Designing a nanobody against a Sneathiella tetratricopeptide repeat protein

Target, a tetratricopeptide repeat protein from Sneathiella: MKYFVYLFLLMMPFGLLGNAQANDFHEGVRILDSGDSIGALTYFKRCAGDGETRCQVAYASFLERGEGVAQDYSKALELYQKAAESGDATAQLNLGAFFENGYGVEADLKEAVIWYSLAARQGRDWALARKDMLITQLGSEDLLFIDKRLADYK

Starting nanobody, numbered sequentially along the chain: QVKLQESGGGLVQPGESLTLSCAVSVRILSLFIGGWYRQAPGKQREMVASILHPGVTFYLDSVKGRFTVSRDNTKNTVKLQMNSLKPEDTAIYYCNAEDLFSPDGKDYWGQGTQVTVSS

All structures and effects on binding here are computed, reflecting a model's judgment of each interface rather than any measurement.

1. The first mutant is H53R/P54F/V56S, in CDR2. The binder's His53 hydrogen-bonds to target Glu64 and Asn94, its Val56 rests on target Tyr103, and its Pro54 has no steady partner. Relative to the starting design, this mutant probably binds far worse. No reliable pose emerges, and the substitutions cannot be judged separately.

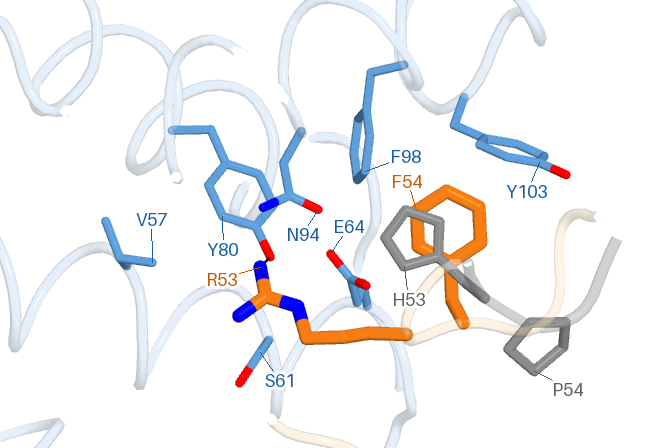
H53R and P54F, with old side chains gray, new ones orange, and target residues including Glu64, Asn94 and Tyr103 blue. Dashes in these pictures mark polar contacts in a single prediction; only those that persist from model to model count as bonds in the text.

2. H53R alone replaces the histidine bonded to target Glu64 and Asn94. It is predicted to roughly preserve affinity. The arginine only grazes Glu64, and binder Leu100 loses its backbone bond to target Thr90. New CDR3 packing on target Leu32, Phe44 and Arg54 may compensate. The starting design stays.

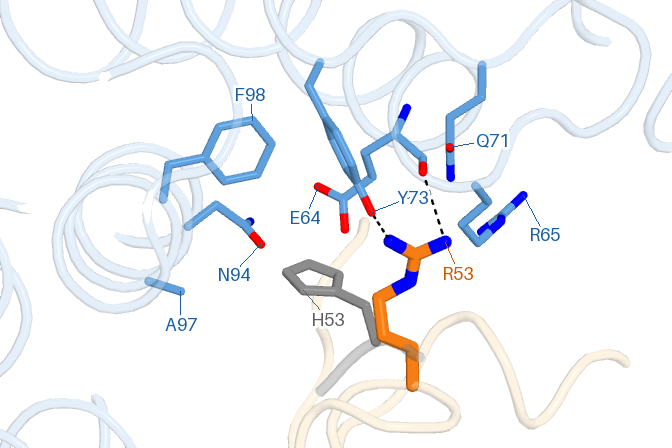
H53R beside target Glu64, Arg65 and Asn94.

3. L52D changes a CDR2 leucine that lies against target Leu93 and Trp126. Predicted binding is impaired. The aspartate finds no steady contact, probably because a short, charged side chain is a poor match for this nonpolar patch. The leucine is kept.

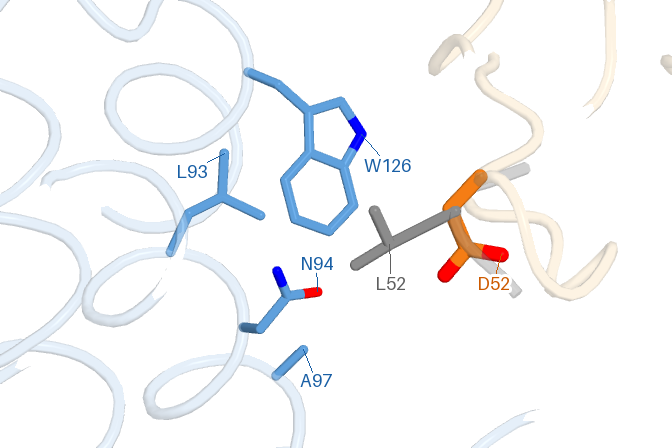
L52D near target Leu93, Ala97 and Trp126.

4. I28V/F58L alters a CDR1 isoleucine touching target Leu32 and a CDR2 phenylalanine touching target Arg130. In the model, the pair seems to help binding, and it becomes the working design. The pose shifts: binder Val28 has no steady contact, while binder Leu29 picks up target Leu32. The new Leu58 spans target Trp126, Ala129 and Arg130. Leucine may fit there better than a flat ring, though neither substitution is tested alone.

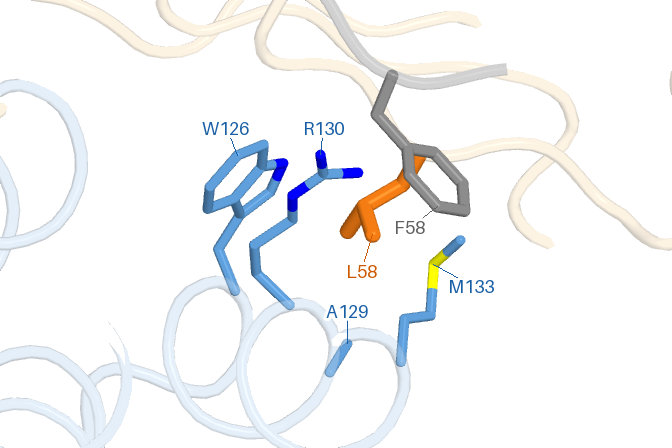
F58L with target Trp126, Ala129, Arg130 and Met133.

5. V28I/P54F restores isoleucine where the binder's valine lacks a steady partner, and replaces the proline that brushes target Asn101 and Tyr103. Relative to the working design, it probably binds far worse and is dropped. The model cannot place it with confidence, so contacts offer no explanation.

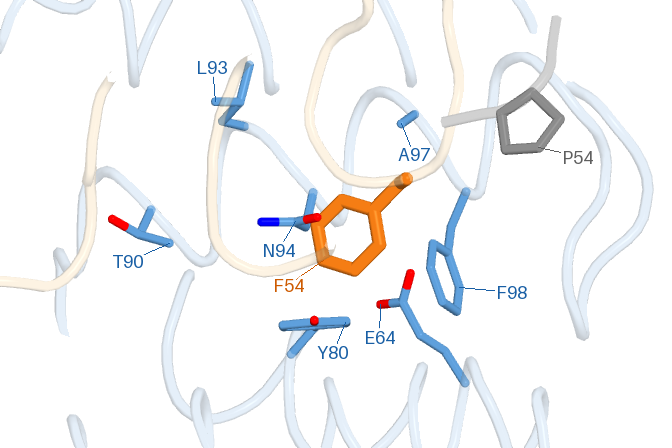
P54F laid onto the working design's pose, near target Glu64, Asn94 and Phe98.

6. S50D/F101W changes the CDR2 serine hydrogen-bonded to target Trp126 and the CDR3 phenylalanine nestled against target Val29, Phe44 and Ala58. It is predicted to reduce affinity sharply and is set aside. The aspartate keeps the hydrogen bond. The tryptophan adds target Phe25 but lacks the old backbone bond to target Arg54. A partly buried charge or an oversized ring could be responsible.

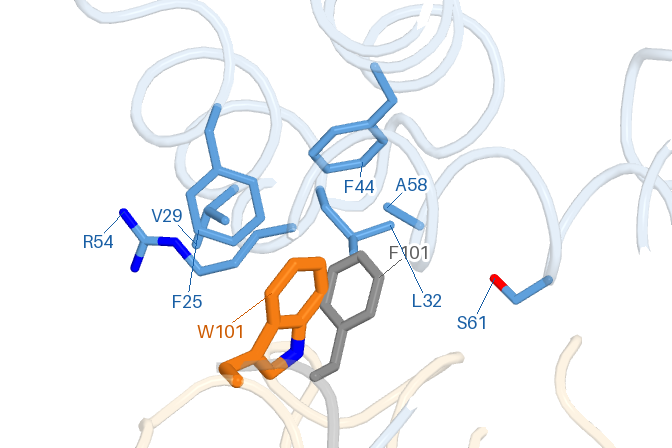
F101W among target Phe25, Val29, Phe44 and Ala58.

7. P54F alone removes the proline lying lightly against target Asn101 and Tyr103. Modelled binding is severely impaired, with no dependable pose, so the proline stays. Proline restricts the backbone and may hold CDR2 in shape, or there may be no room for phenylalanine. This substitution could by itself account for mutants 1 and 5.

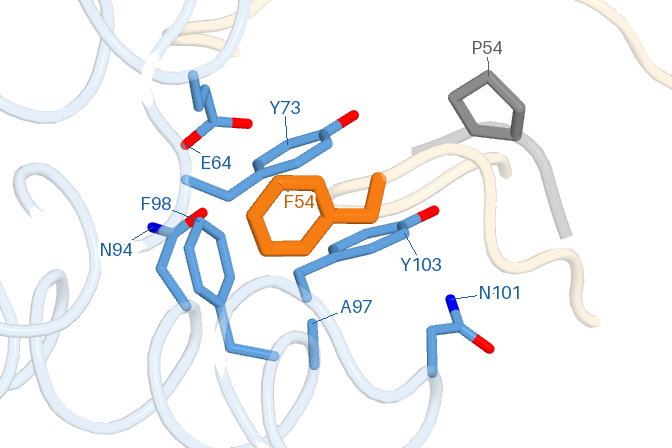
P54F overlaid on the working design's pose, with target Glu64, Asn101 and Tyr103.

8. L29N/V56S/D104S touches all three CDR loops. The binder's Leu29 sits on target Leu32, its Val56 sits on target Trp126, and its Asp104 has no steady contact. The combination seems to help predicted binding and becomes the working design. The asparagine lies against target Arg65, while binder Val28 takes over target Leu32. Binder Ser56 hydrogen-bonds to target Glu100 and Asn101, and binder Ser104 remains free. A small hydroxyl plausibly suits that polar pair, but credit belongs to the whole set.

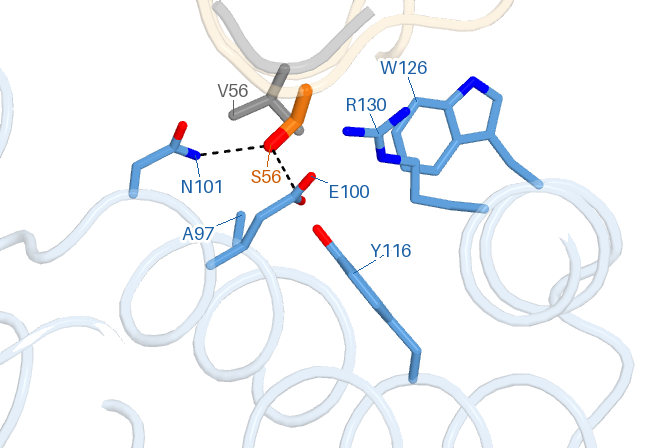
V56S beside target Glu100, Asn101 and Trp126.

9. L100F enlarges a CDR3 leucine that packs against target Leu93 and bonds through its backbone to target Thr90. This mutant probably binds far worse than the working design, which stands. The backbone bond survives, but the ring meets target Thr90 and Asn94 instead. Trading a nonpolar partner for polar ones may be part of the cost.

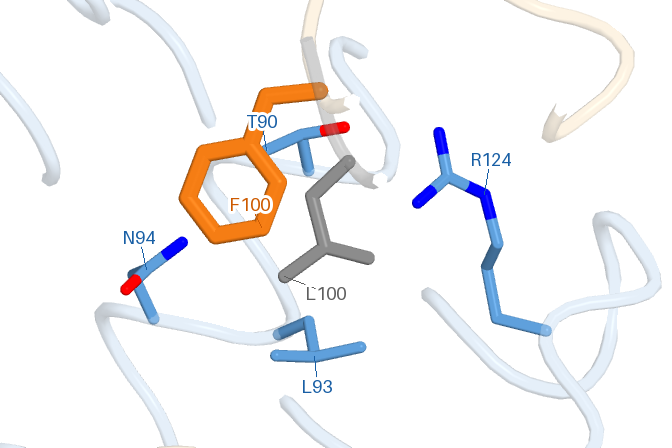
L100F with target Thr90, Leu93 and Asn94.

10. N29Q/I51F/T57Q comes next. The binder's Asn29 touches target Arg65, its Ile51 grazes target Trp126, and the backbone of its Thr57 bonds to target Arg130. The mutant is predicted to reduce affinity greatly and is discarded. The new side chains only skim the target. The pose shifts, breaking the Arg130 bond and binder Arg27's salt bridge to target Asp33. Together, the larger residues may unseat the loops.

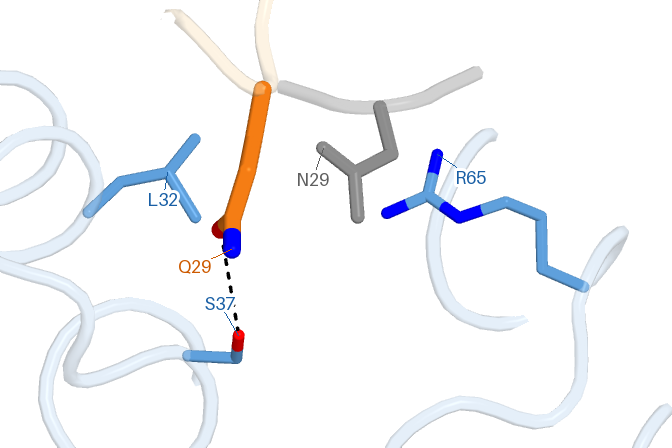
N29Q near target Leu32, Ser37 and Arg65.

11. P54F returns, with the binder's proline now just brushing target Tyr103. Predicted binding is badly impaired, and no trustworthy pose appears. The proline is kept, its value apparently lying in shape or size more than contact.

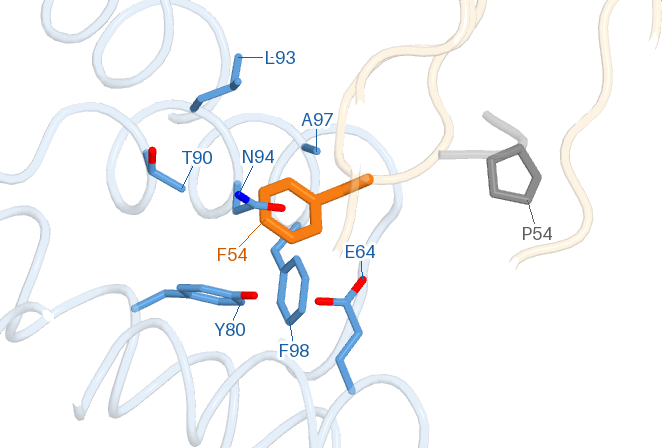
P54F placed on the working design's pose, near target Glu64, Leu93 and Asn94.

12. L31H/L100I alters the CDR1 leucine on target Ser61 and the CDR3 leucine on target Leu93 and Thr90. In the model it seems to hurt binding, so both leucines stay. Yet the histidine keeps Ser61 and adds a hydrogen bond to target Asn94, and the isoleucine keeps its partners. The contacts do not explain the decline.

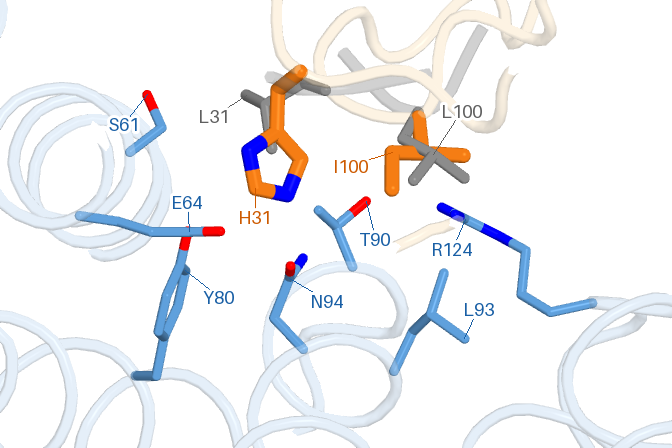
L31H and L100I with target Ser61, Thr90, Leu93 and Asn94.

13. S50E lengthens and charges the binder serine bonded to target Trp126. It probably binds far worse than the working design and is not adopted. No credible pose results. Read alongside mutant 6, this suggests that the position favors a small, neutral side chain over an acid.

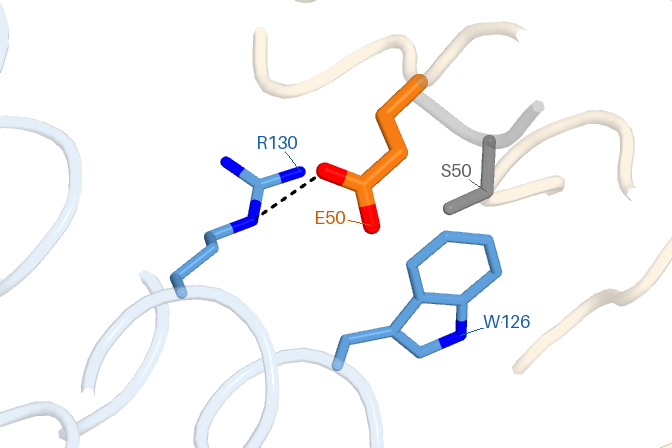
S50E near target Trp126 and Arg130.

14. T57D replaces the binder threonine whose backbone bonds to target Arg130. It is predicted to lower affinity steeply, so threonine remains. The aspartate loses steady contact, and the shifted pose breaks the bonds from binder Ser50 to target Trp126 and from binder Ser56 to target Glu100. As mutant 10 also hints, threonine's branched side chain may keep this stretch of backbone aligned.

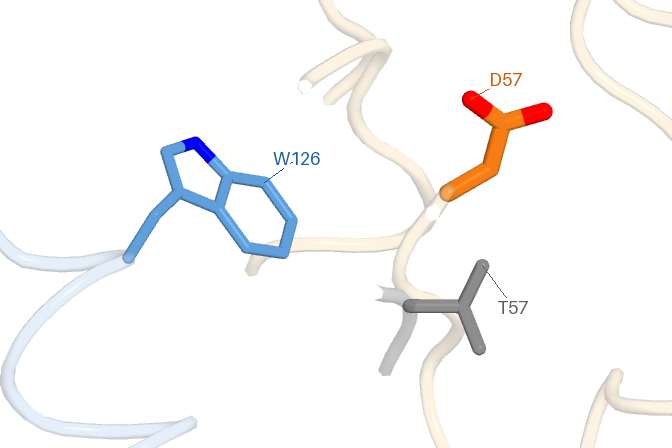
T57D with target Trp126.

15. H53R is tried in the current background, where the binder's histidine bonds to target Glu64 and Asn94 and lies against target Ala97 and Tyr103. Predicted binding is improved, making this the working design. The arginine forms a salt bridge with Glu64 while retaining Asn94 and Tyr103, and binder Leu52 gains Ala97. The same substitution was about neutral in mutant 2, so the intervening changes probably position it to use its charge.

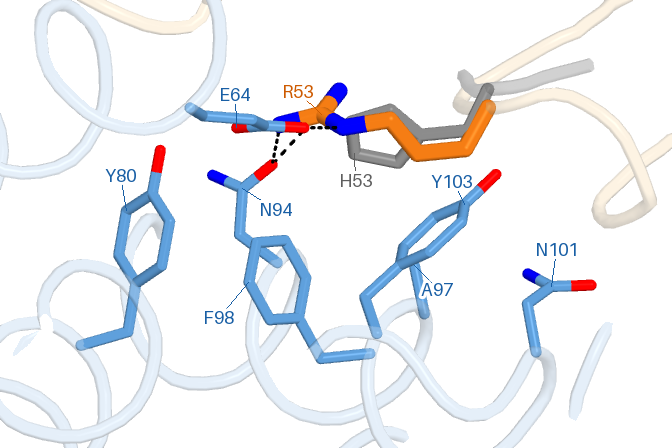
H53R among target Glu64, Asn94, Ala97 and Tyr103.

16. V28I/S30G/L52D changes binder residues resting, respectively, on target Leu32, on target Arg65, and on target Leu93, Ala97 and Trp126. It seems to hurt modelled binding greatly and is dropped. The pose shifts, and both CDR1 positions lose contact. The aspartate bonds to target Asn101 and forms a salt bridge with target Arg130, but sits near the like charge of target Glu100. As in mutant 3, lost nonpolar packing is a likely contributor.

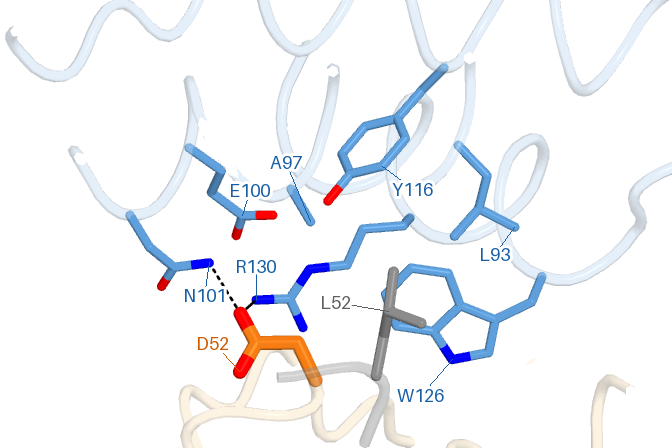
L52D with target Leu93, Glu100, Trp126 and Arg130.

17. P54F now replaces a binder proline whose backbone hydrogen-bonds to target Tyr103. Relative to the working design, it probably binds far worse and is rejected. Once more there is no convincing pose, consistent with a loop that needs proline's rigidity or compactness.

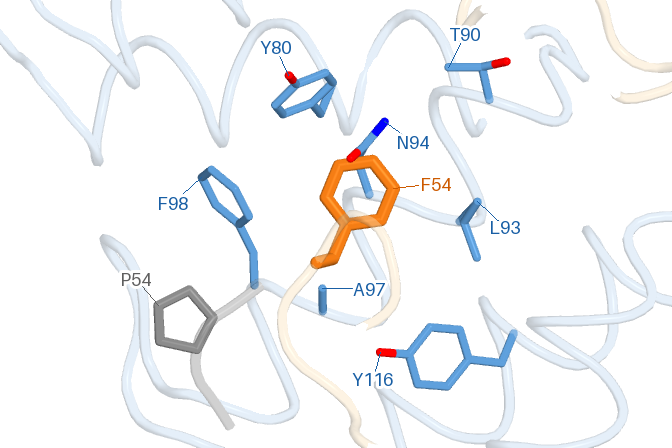
P54F superimposed on the working design's pose, near target Leu93, Asn94 and Phe98.

18. In N29D/L52D/F101L, the binder's original Asn29 grazes target Arg65 and Glu67, its Leu52 covers target Leu93, Ala97 and Trp126, and its Phe101 meets target Phe25, Val29 and Ala58, with a backbone bond to target Arg54. The mutant is predicted to reduce affinity heavily and is not kept. In a shifted pose, binder Asp29 only brushes Arg65, binder Asp52 retains just Trp126, and binder Leu101 touches only target Leu32 and Ala58. Thinner packing at both nonpolar patches is a plausible cause.

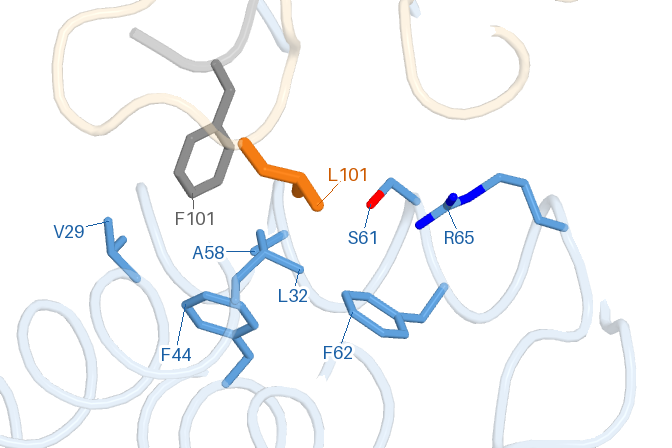
F101L among target Val29, Leu32, Phe44 and Ala58.

The best design overall is mutant 15, which carries I28V/L29N/H53R/V56S/F58L/D104S. It has a confidently modelled interface and is predicted to bind far better than the start.

Final sequence: QVKLQESGGGLVQPGESLTLSCAVSVRVNSLFIGGWYRQAPGKQREMVASILRPGSTLYLDSVKGRFTVSRDNTKNTVKLQMNSLKPEDTAIYYCNAEDLFSPSGKDYWGQGTQVTVSS

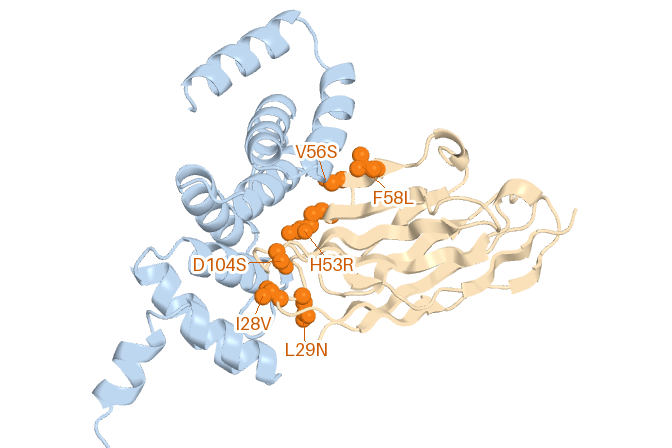
The final complex, with the target pale blue, the binder pale orange, and side chains that differ from the start as orange spheres.

For this target, the predictions favor well-fitted nonpolar side chains at the main packing sites. These are binder Leu52 on target Leu93, Ala97 and Trp126, binder Leu58 on target Trp126, Ala129 and Arg130, binder Leu100 on target Leu93, and binder Phe101 on target Phe25, Val29 and Ala58. In CDR1, Val28 covers target Leu32 and Leu31 covers target Val57 and Ser61.

Around these, the predictions favor matched polar partners. Binder Arg53, suitably positioned, pairs with target Glu64, and binder Arg27 pairs with target Asp33. Small serines at binder positions 50 and 56 reach target Trp126 and the Glu100 and Asn101 pair, respectively. Binder Pro54 and Thr57, which bond to the target through their backbones, appear worth preserving.

The predictions disfavor acids at binder positions 50, 52 and 57, and phenylalanine at 54 or 100. Replacements for binder Phe101 fared poorly too, though only in combination with other substitutions.